The target was the core-binding domain of the Escherichia coli tyrosine recombinase XerC: TDLHTDVERYLRYLSVERQLSPITLLNYQRQLEAIIHFASENGLQSWQQCDVTMVRNFAVRSRRKGLGAASLALRLSALRSFFDWLV

The starting binder was a 120-residue nanobody: DVQLVESGGGLVQAGGSLRLSCAASGFTLGDHSTYWGRQAPGKGREWVSGIFDMIDLEAYASSVKGRFTISRDNAKNTLYLQMNNLKPEDTALYYCAKPSSDPYNLYDYWGQGTQVTVSS

Backbone model:
């Protein structure tokens, strides 16, 4: 899908251009896969349809489901970097 | 149920080779990222090598690059680690792992591991 295609391009960018360590790349992939799952549940077909309210709702649900503060901070950082890259 | 079963460990002399296997069930190996890790006595777990499925990338820790090769056989749903030119510092319990696909479950799934012991 377009959602997966953009994430795939971003992960390749992180690996090739930014040369992130494999562990850091794995952590980013994990967080981006989670947002794909959430976006798909909400019927998104492209990332342009994702707004601040949706990201906030994703963060709230993540916290409610037991995601710790440090993990949530990493998740939000990964999402911010991804969306900045898409612009 | 996700299950990962490692095999192929053993005792080998320095400079030798071993091939580890990880039989996966409960998920399709070819559709998911997976990795090998190891834990030496008295040390924390160390990431060794992984396959990033989304970008079809095989990556290695600097300590094993050039000596270890990760691969998979999707027909057998099995992940492999070919270890060449083994050194005593490679002695560890080796395990395969799969990151959770659940957006709210951050635990990786782990096998029980297979012991690799490299004598000098």
């Amino acid at each position: 899908t377009d959602l997966h295609t953009d994430v795939e391009r971003y992960l390749r960018y992180l690996s090739v251009e930014r040369q992130l360590s494999p562990i850091t790349l794995l952590n980013y992939q994990r967080q981006l896969e989670a947002i794909i799952h959430f976006a798909s549940e909400n019927g998104l077909q492209s990332w342009q349809q994702c707004d601040v309210t949706m990201v906030r709702n994703f963060a709230v649900r993540s916290r409610r489901k037991g995601l710790g503060a440090a993990s949530l901070a990493l998740r939000l950082s990964a999402l911010r970097s991804f969306f900045d890259w898409l612009v | 149920d996700v299950q990962l079963v490692e095999s192929g460990g053993g005792l080998v002399q320095a400079g030798g080779s071993l091939r580890l296997s990880c039989a996966a069930s409960g998920f399709t190996l070819g559709d998911h990222s997976t990795y090998w890790g190891r834990q030496a006595p008295g040390k924390g777990r160390e990431w060794v090598s992984g396959i990033f499925d989304m970008i079809d990338l095989e990556a290695y820790a600097s300590s094993v690059k050039g000596r270890f090769t990760i691969s998979r056989d999707n027909a057998k749903n099995t992940l492999y680690l070919q270890m060449n030119n083994l050194k005593p510092e490679d002695t560890a319990l080796y395990y395969c792992a799969k990151p959770s696909s659940d957006p709210y479950n951050l635990y990786d799934y782990w096998g029980q591991g297979t012991q690799v012991t490299v004598s000098s």

The site was mostly helical. With each chain numbered sequentially, binder W47, F52, M54 and I55 covered a surface including target L11, P22, L25 and L26. In CDR3, P103 rested on target A34 and H37, Y104 lay against target R61, S62 and K65, and D108 formed a salt bridge with target R30.

All structures and outcomes were computed rather than measured. Each variant was made from the best binder so far, called the parent sequence.

## Variant 1

When introduced into this binder, N105→Q impaired predicted binding. N105, in CDR3, had no stable partner, yet with the longer amide the binder could not be placed reliably. The contacts did not explain why.

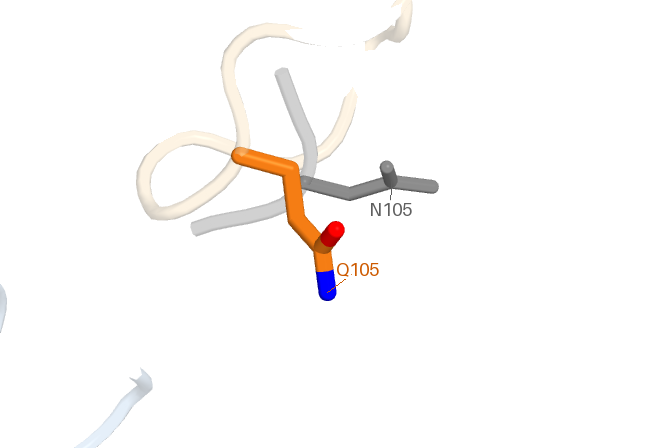
N105→Q, with the old side chain gray and the new orange; target residues, blue in other close-ups, are too distant to appear. In every panel, a dashed line is a polar contact in that particular model; some don't hold up in repeat predictions, and the text doesn't count them.

## Variant 2

The N105→D variant's predicted affinity was lower than the parent sequence's. Aspartate found no lasting partner either, although binder Y104 gained packing against target F38 and F58. Position 105 may have mattered indirectly, through the loop's shape.

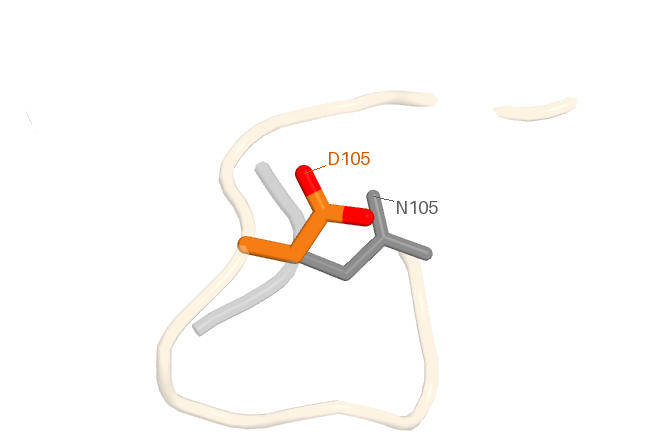
N105→D, with no target residue near enough to draw.

## Variant 3

Following I55→E/Y104→W, the binder was expected to bind far less tightly, and no dependable pose emerged. I55, in CDR2, had packed against target E8, L11 and R12. Glutamate there may have been repelled by target E8, or tryptophan may have fitted the Y104 site poorly.

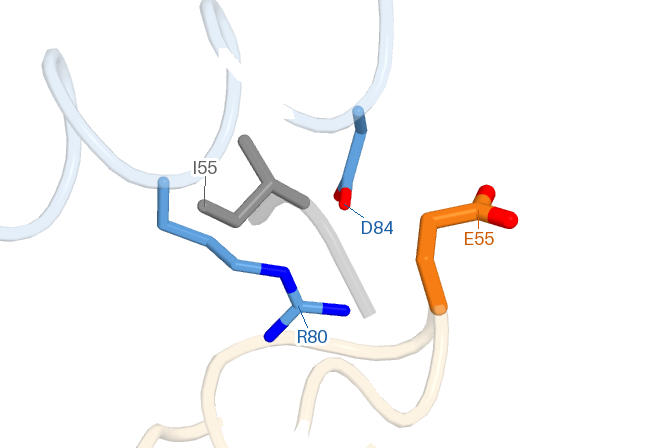
I55→E near target R80 and D84, with the old binder overlaid on the new pose.

## Variant 4

When L57→S/Y104→S/L106→Q was introduced, the modelled complex was far weaker and its geometry uncertain. Binder L57 had only grazed target S15 and L25, but Y104 had packed around target R61, and L106 against target L67. Losing the aromatic ring was one plausible cost.

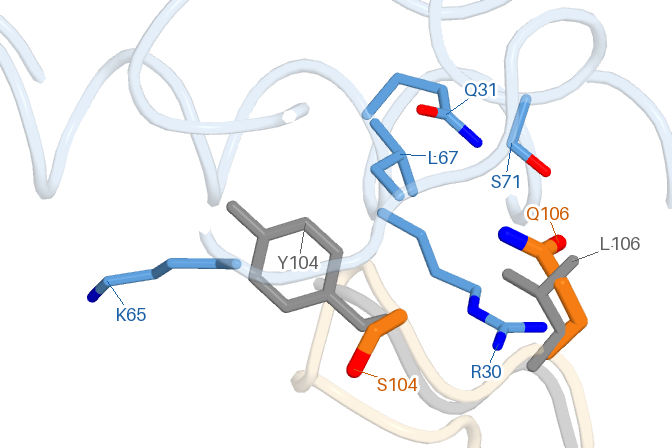
Y104→S/L106→Q near target R30, K65 and L67, with the old binder overlaid on the new pose.

## Variant 5

M54→I/L57→K/L106→D was predicted to be roughly equivalent to the parent sequence. Binder I54 exchanged target V7 for E8, K57 hydrogen-bonded to target S15, and D106 kept target L67 while bonding to S71 and, through backbone, R30. The added bonds brought no clear gain, perhaps because polar groups must shed water to form them.

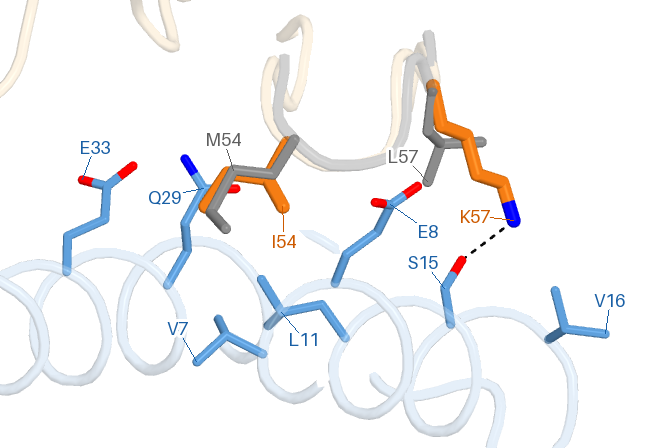
M54→I/L57→K with target V7, E8, L11 and S15.

## Variant 6

Introducing F52→V/I55→L into CDR2 impaired predicted binding. Valine kept target L25 and L26 but lost P22, while leucine lost target E8 and the backbone bond to R12. Binder W47 also left target P22, and Y35 left target L26. New backbone bonds to target Q29 apparently could not offset the thinner packing.

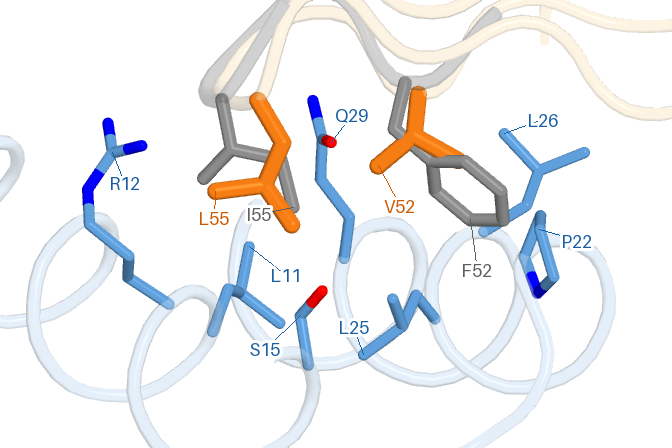
F52→V/I55→L with target L11, R12, P22, L25 and L26.

## Variant 7

The M54→L/L106→D variant's computed affinity was about the same as the parent sequence's. Leucine retained target L11, Q29 and E33, and aspartate again bonded to target S71. Binder I55, however, lost target E8 and its bond to R12, so gains and losses may have cancelled.

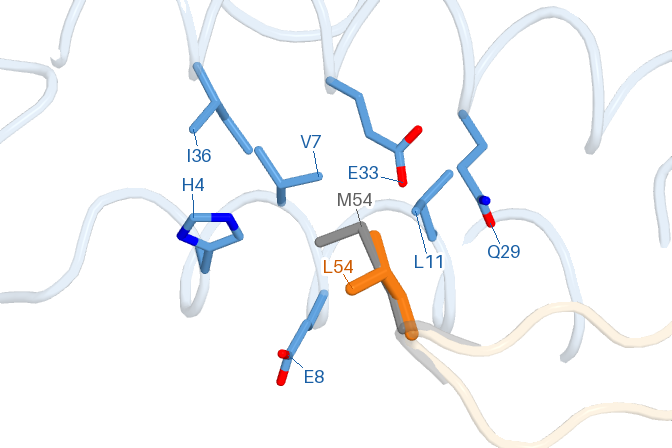
M54→L with target L11, Q29 and E33.

## Variant 8

Following I55→D/N105→Q/L106→H, the binder was predicted to hold the target far less tightly, with no trustworthy pose. N105→Q had already hurt alone. Replacing the hydrophobic side chains that met target L11 and L67 with polar ones probably added to the damage.

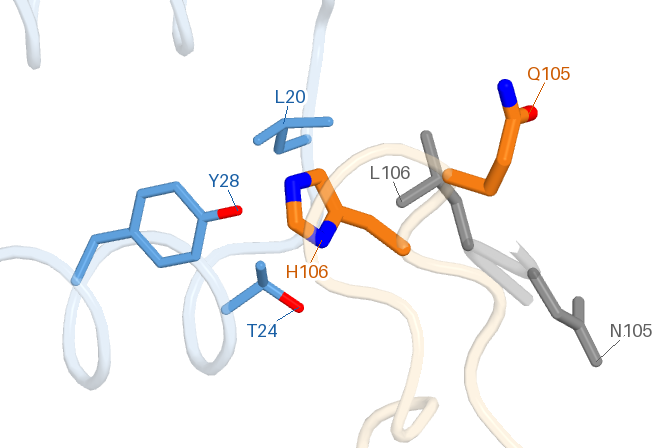
N105→Q/L106→H near target L20, T24 and Y28, with the old binder overlaid on the new pose.

## Variant 9

With Y35→F/P103→D/L106→Y, the modelled complex was far weaker and poorly defined. Y35, in CDR1, had touched target L26, and L106 target L67. Binder P103 had packed against target A34 and H37, with a backbone bond to R75. Proline stiffens loops, so its removal may have loosened CDR3, though no substitution was isolated.

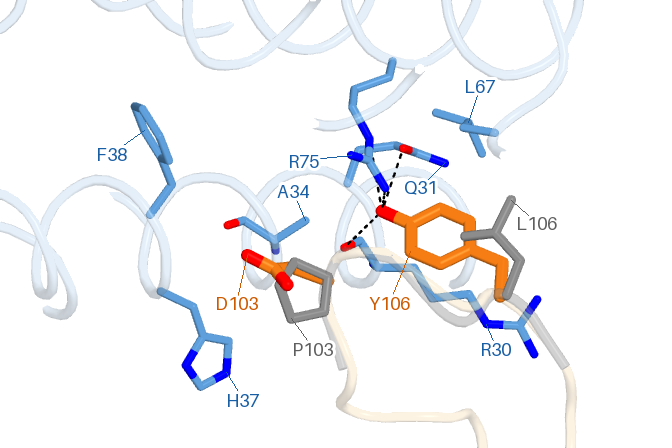
P103→D/L106→Y with target A34, H37, L67 and R75.

## Variant 10

Against the parent sequence, A59→F/P103→Y was computed to be far weaker, without a reliable placement. Binder A59 had sat against target P22, and P103 against target A34 and H37. Both compact residues became aromatic, and either might have lacked room.

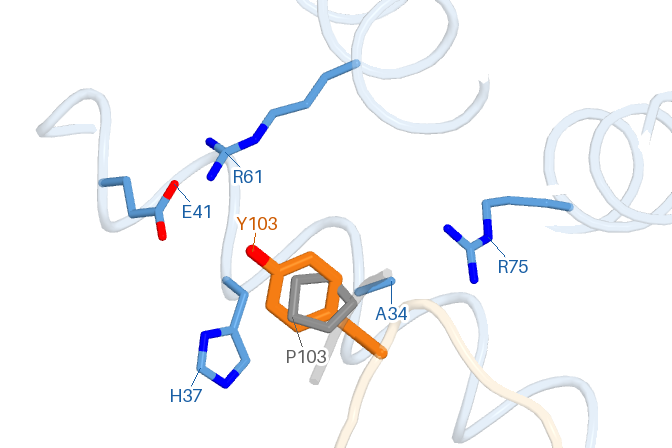
P103→Y with target A34, H37 and R75.

## Variant 11

In this binder, D53→N/M54→I/L106→D improved predicted binding and gave the new parent sequence. Binder I54 packed against target E8, L11, Q29 and E33, D106 bonded to target S71, and Y104 gained target F58. Those contacts had also appeared in variant 5 without benefit. Although binder N53 had no steady partner, removing a negative charge from a loop facing target E8 and E33 may have helped.

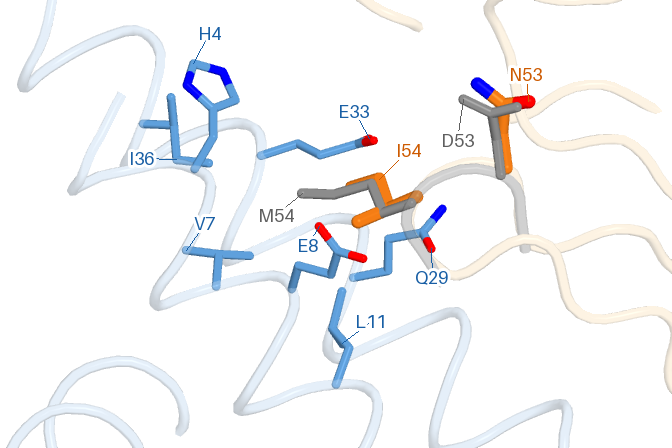
D53→N/M54→I with target E8, L11, Q29 and E33.

## Variant 12

The I54→F/Y107→K variant's predicted affinity was lower than its parent's. Phenylalanine additionally reached target H4 and V7, but binder I55 lost its backbone bond to target R12, and K107 lacked tyrosine's backbone bond to target R30. The ring may have gained contact while displacing its neighbours.

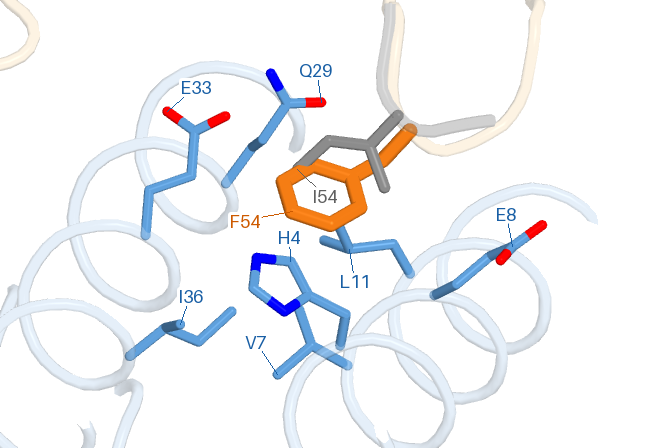
I54→F with target H4, V7, E8 and L11.

## Variant 13

Following N53→S/I54→M, the binder was expected to bind about as tightly as the parent sequence, which was retained. Serine made no steady contact, and methionine packed only against target V7 and E33. Thus neither N53 nor I54 seemed essential, consistent with a benefit from leaving position 53 uncharged.

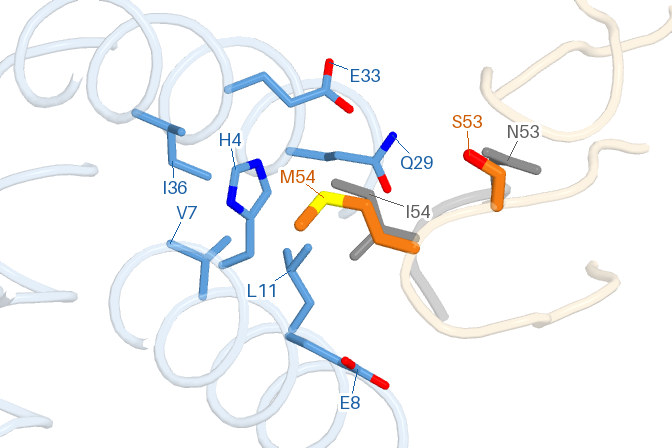
N53→S/I54→M with target V7, L11 and E33.

## Variant 14

When F52→L was introduced, the modelled complex was tighter, and this variant became the parent sequence. Leucine kept target L25 and L26 while releasing P22. Binder N53 gained a hydrogen bond to target Q29, and N105 a backbone bond to target R30. Less bulky than phenylalanine but longer than valine, leucine may have let the loops settle more closely.

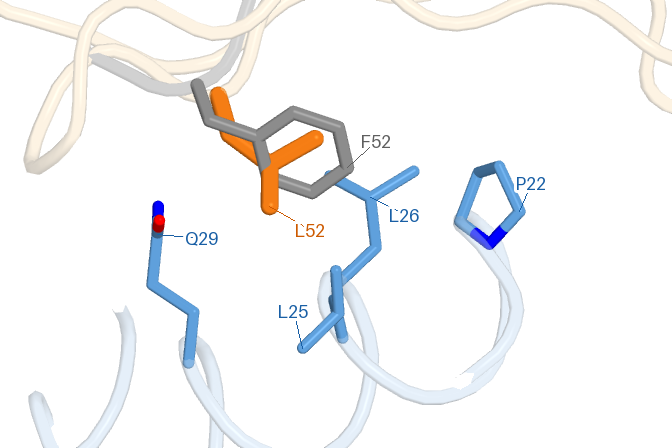
F52→L with target P22, L25, L26 and Q29.

## Variant 15

L52→T/I54→L/N105→T was predicted to be weaker than the parent sequence. Binder T52 bonded to target Q29 but left L25, binder L54 lost target E33, and position 105 switched its backbone bond from target R30 to R75. Binder W47 also lost target P22, and Y107 its bond to target R30. The new polar contacts seemed a poor trade.

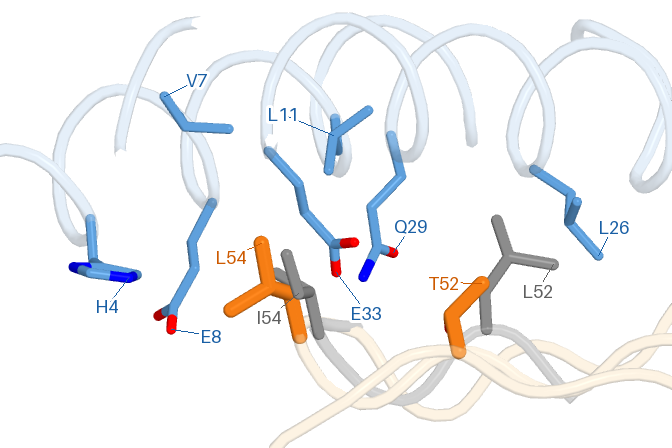
L52→T/I54→L with target L11, L26, Q29 and E33.

## Variant 16

Introduced into the current parent sequence, I55→E/Y104→W severely impaired predicted binding, again leaving no credible pose. Binder I55 had covered target L11 and R12, while Y104 had packed against target F58, R61, S62 and K65 and bonded to R61. At least one of these positions appeared sensitive in both backgrounds.

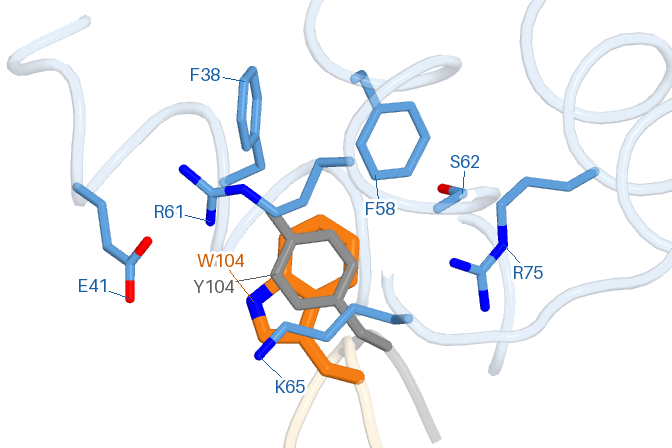
Y104→W with target F58, R61, S62 and K65.

## Variant 17

The N105→S/Y107→K variant's predicted affinity was slightly higher, making it the parent sequence. Serine gave up the backbone bond to target R30 and only brushed R30 and L67. Lysine kept its own backbone bond to target R30, unlike in variant 12. These contacts did not explain the small gain.

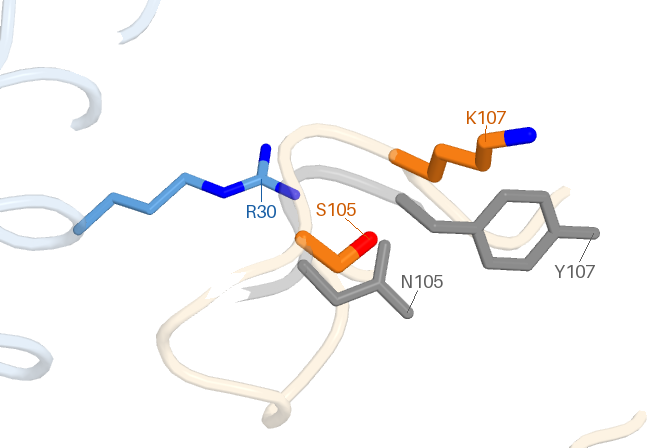
N105→S/Y107→K with target R30.

## Variant 18

Following L52→I/E58→L, the binder was expected to bind about as tightly as the parent sequence, which stayed in place. Isoleucine added target P22 to L25 and L26, while binder position 58 remained without a steady partner. Small gains elsewhere were apparently balanced by losses, including binder N53's bond to target Q29.

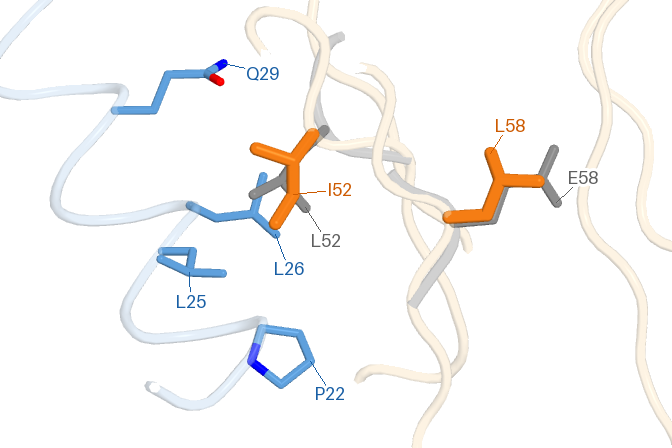
L52→I/E58→L with target P22, L25, L26 and Q29.

## The resulting binder

Variant 17 was best overall, carrying F52→L/D53→N/M54→I/N105→S/L106→D/Y107→K: DVQLVESGGGLVQAGGSLRLSCAASGFTLGDHSTYWGRQAPGKGREWVSGILNIIDLEAYASSVKGRFTISRDNAKNTLYLQMNNLKPEDTALYYCAKPSSDPYSDKDYWGQGTQVTVSS

Its predicted binding was far better than the starting binder's, with moderate confidence in the modelled interface.

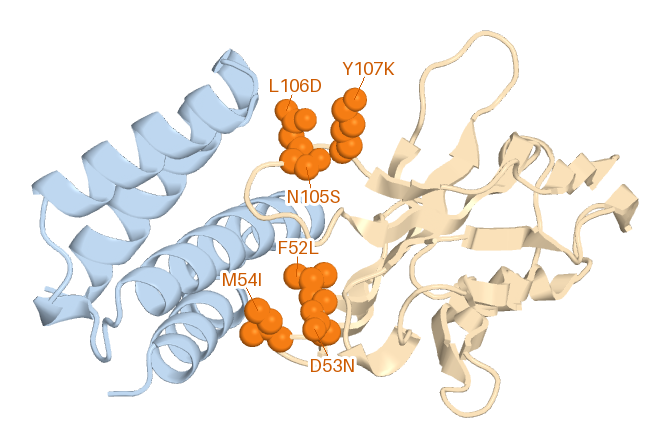
The final complex, target pale blue and binder pale orange, with side chains changed from the start as orange spheres.

## What the target wanted

In CDR2, the predictions favored medium-sized hydrophobic side chains: leucine or perhaps isoleucine at 52 against target L25 and L26, isoleucine, leucine or methionine at 54, and isoleucine at 55 against target L11 and R12. A neutral polar residue suited position 53. Only F52→L showed a benefit in isolation.

In CDR3, they favored P103 against target A34 and H37, Y104 beside target F58 and R61, and D106 bonding to target S71, with backbone bonds and binder D108 holding target R30. Binder S33, Y35, W47 and A59 kept their contacts along the target helix from P22 to Q29.

They disfavored glutamine or aspartate at binder position 105. Judging from combined substitutions, they also argued against acids at 55, valine or threonine at 52, phenylalanine at 54 or 59, and replacing P103 or Y104.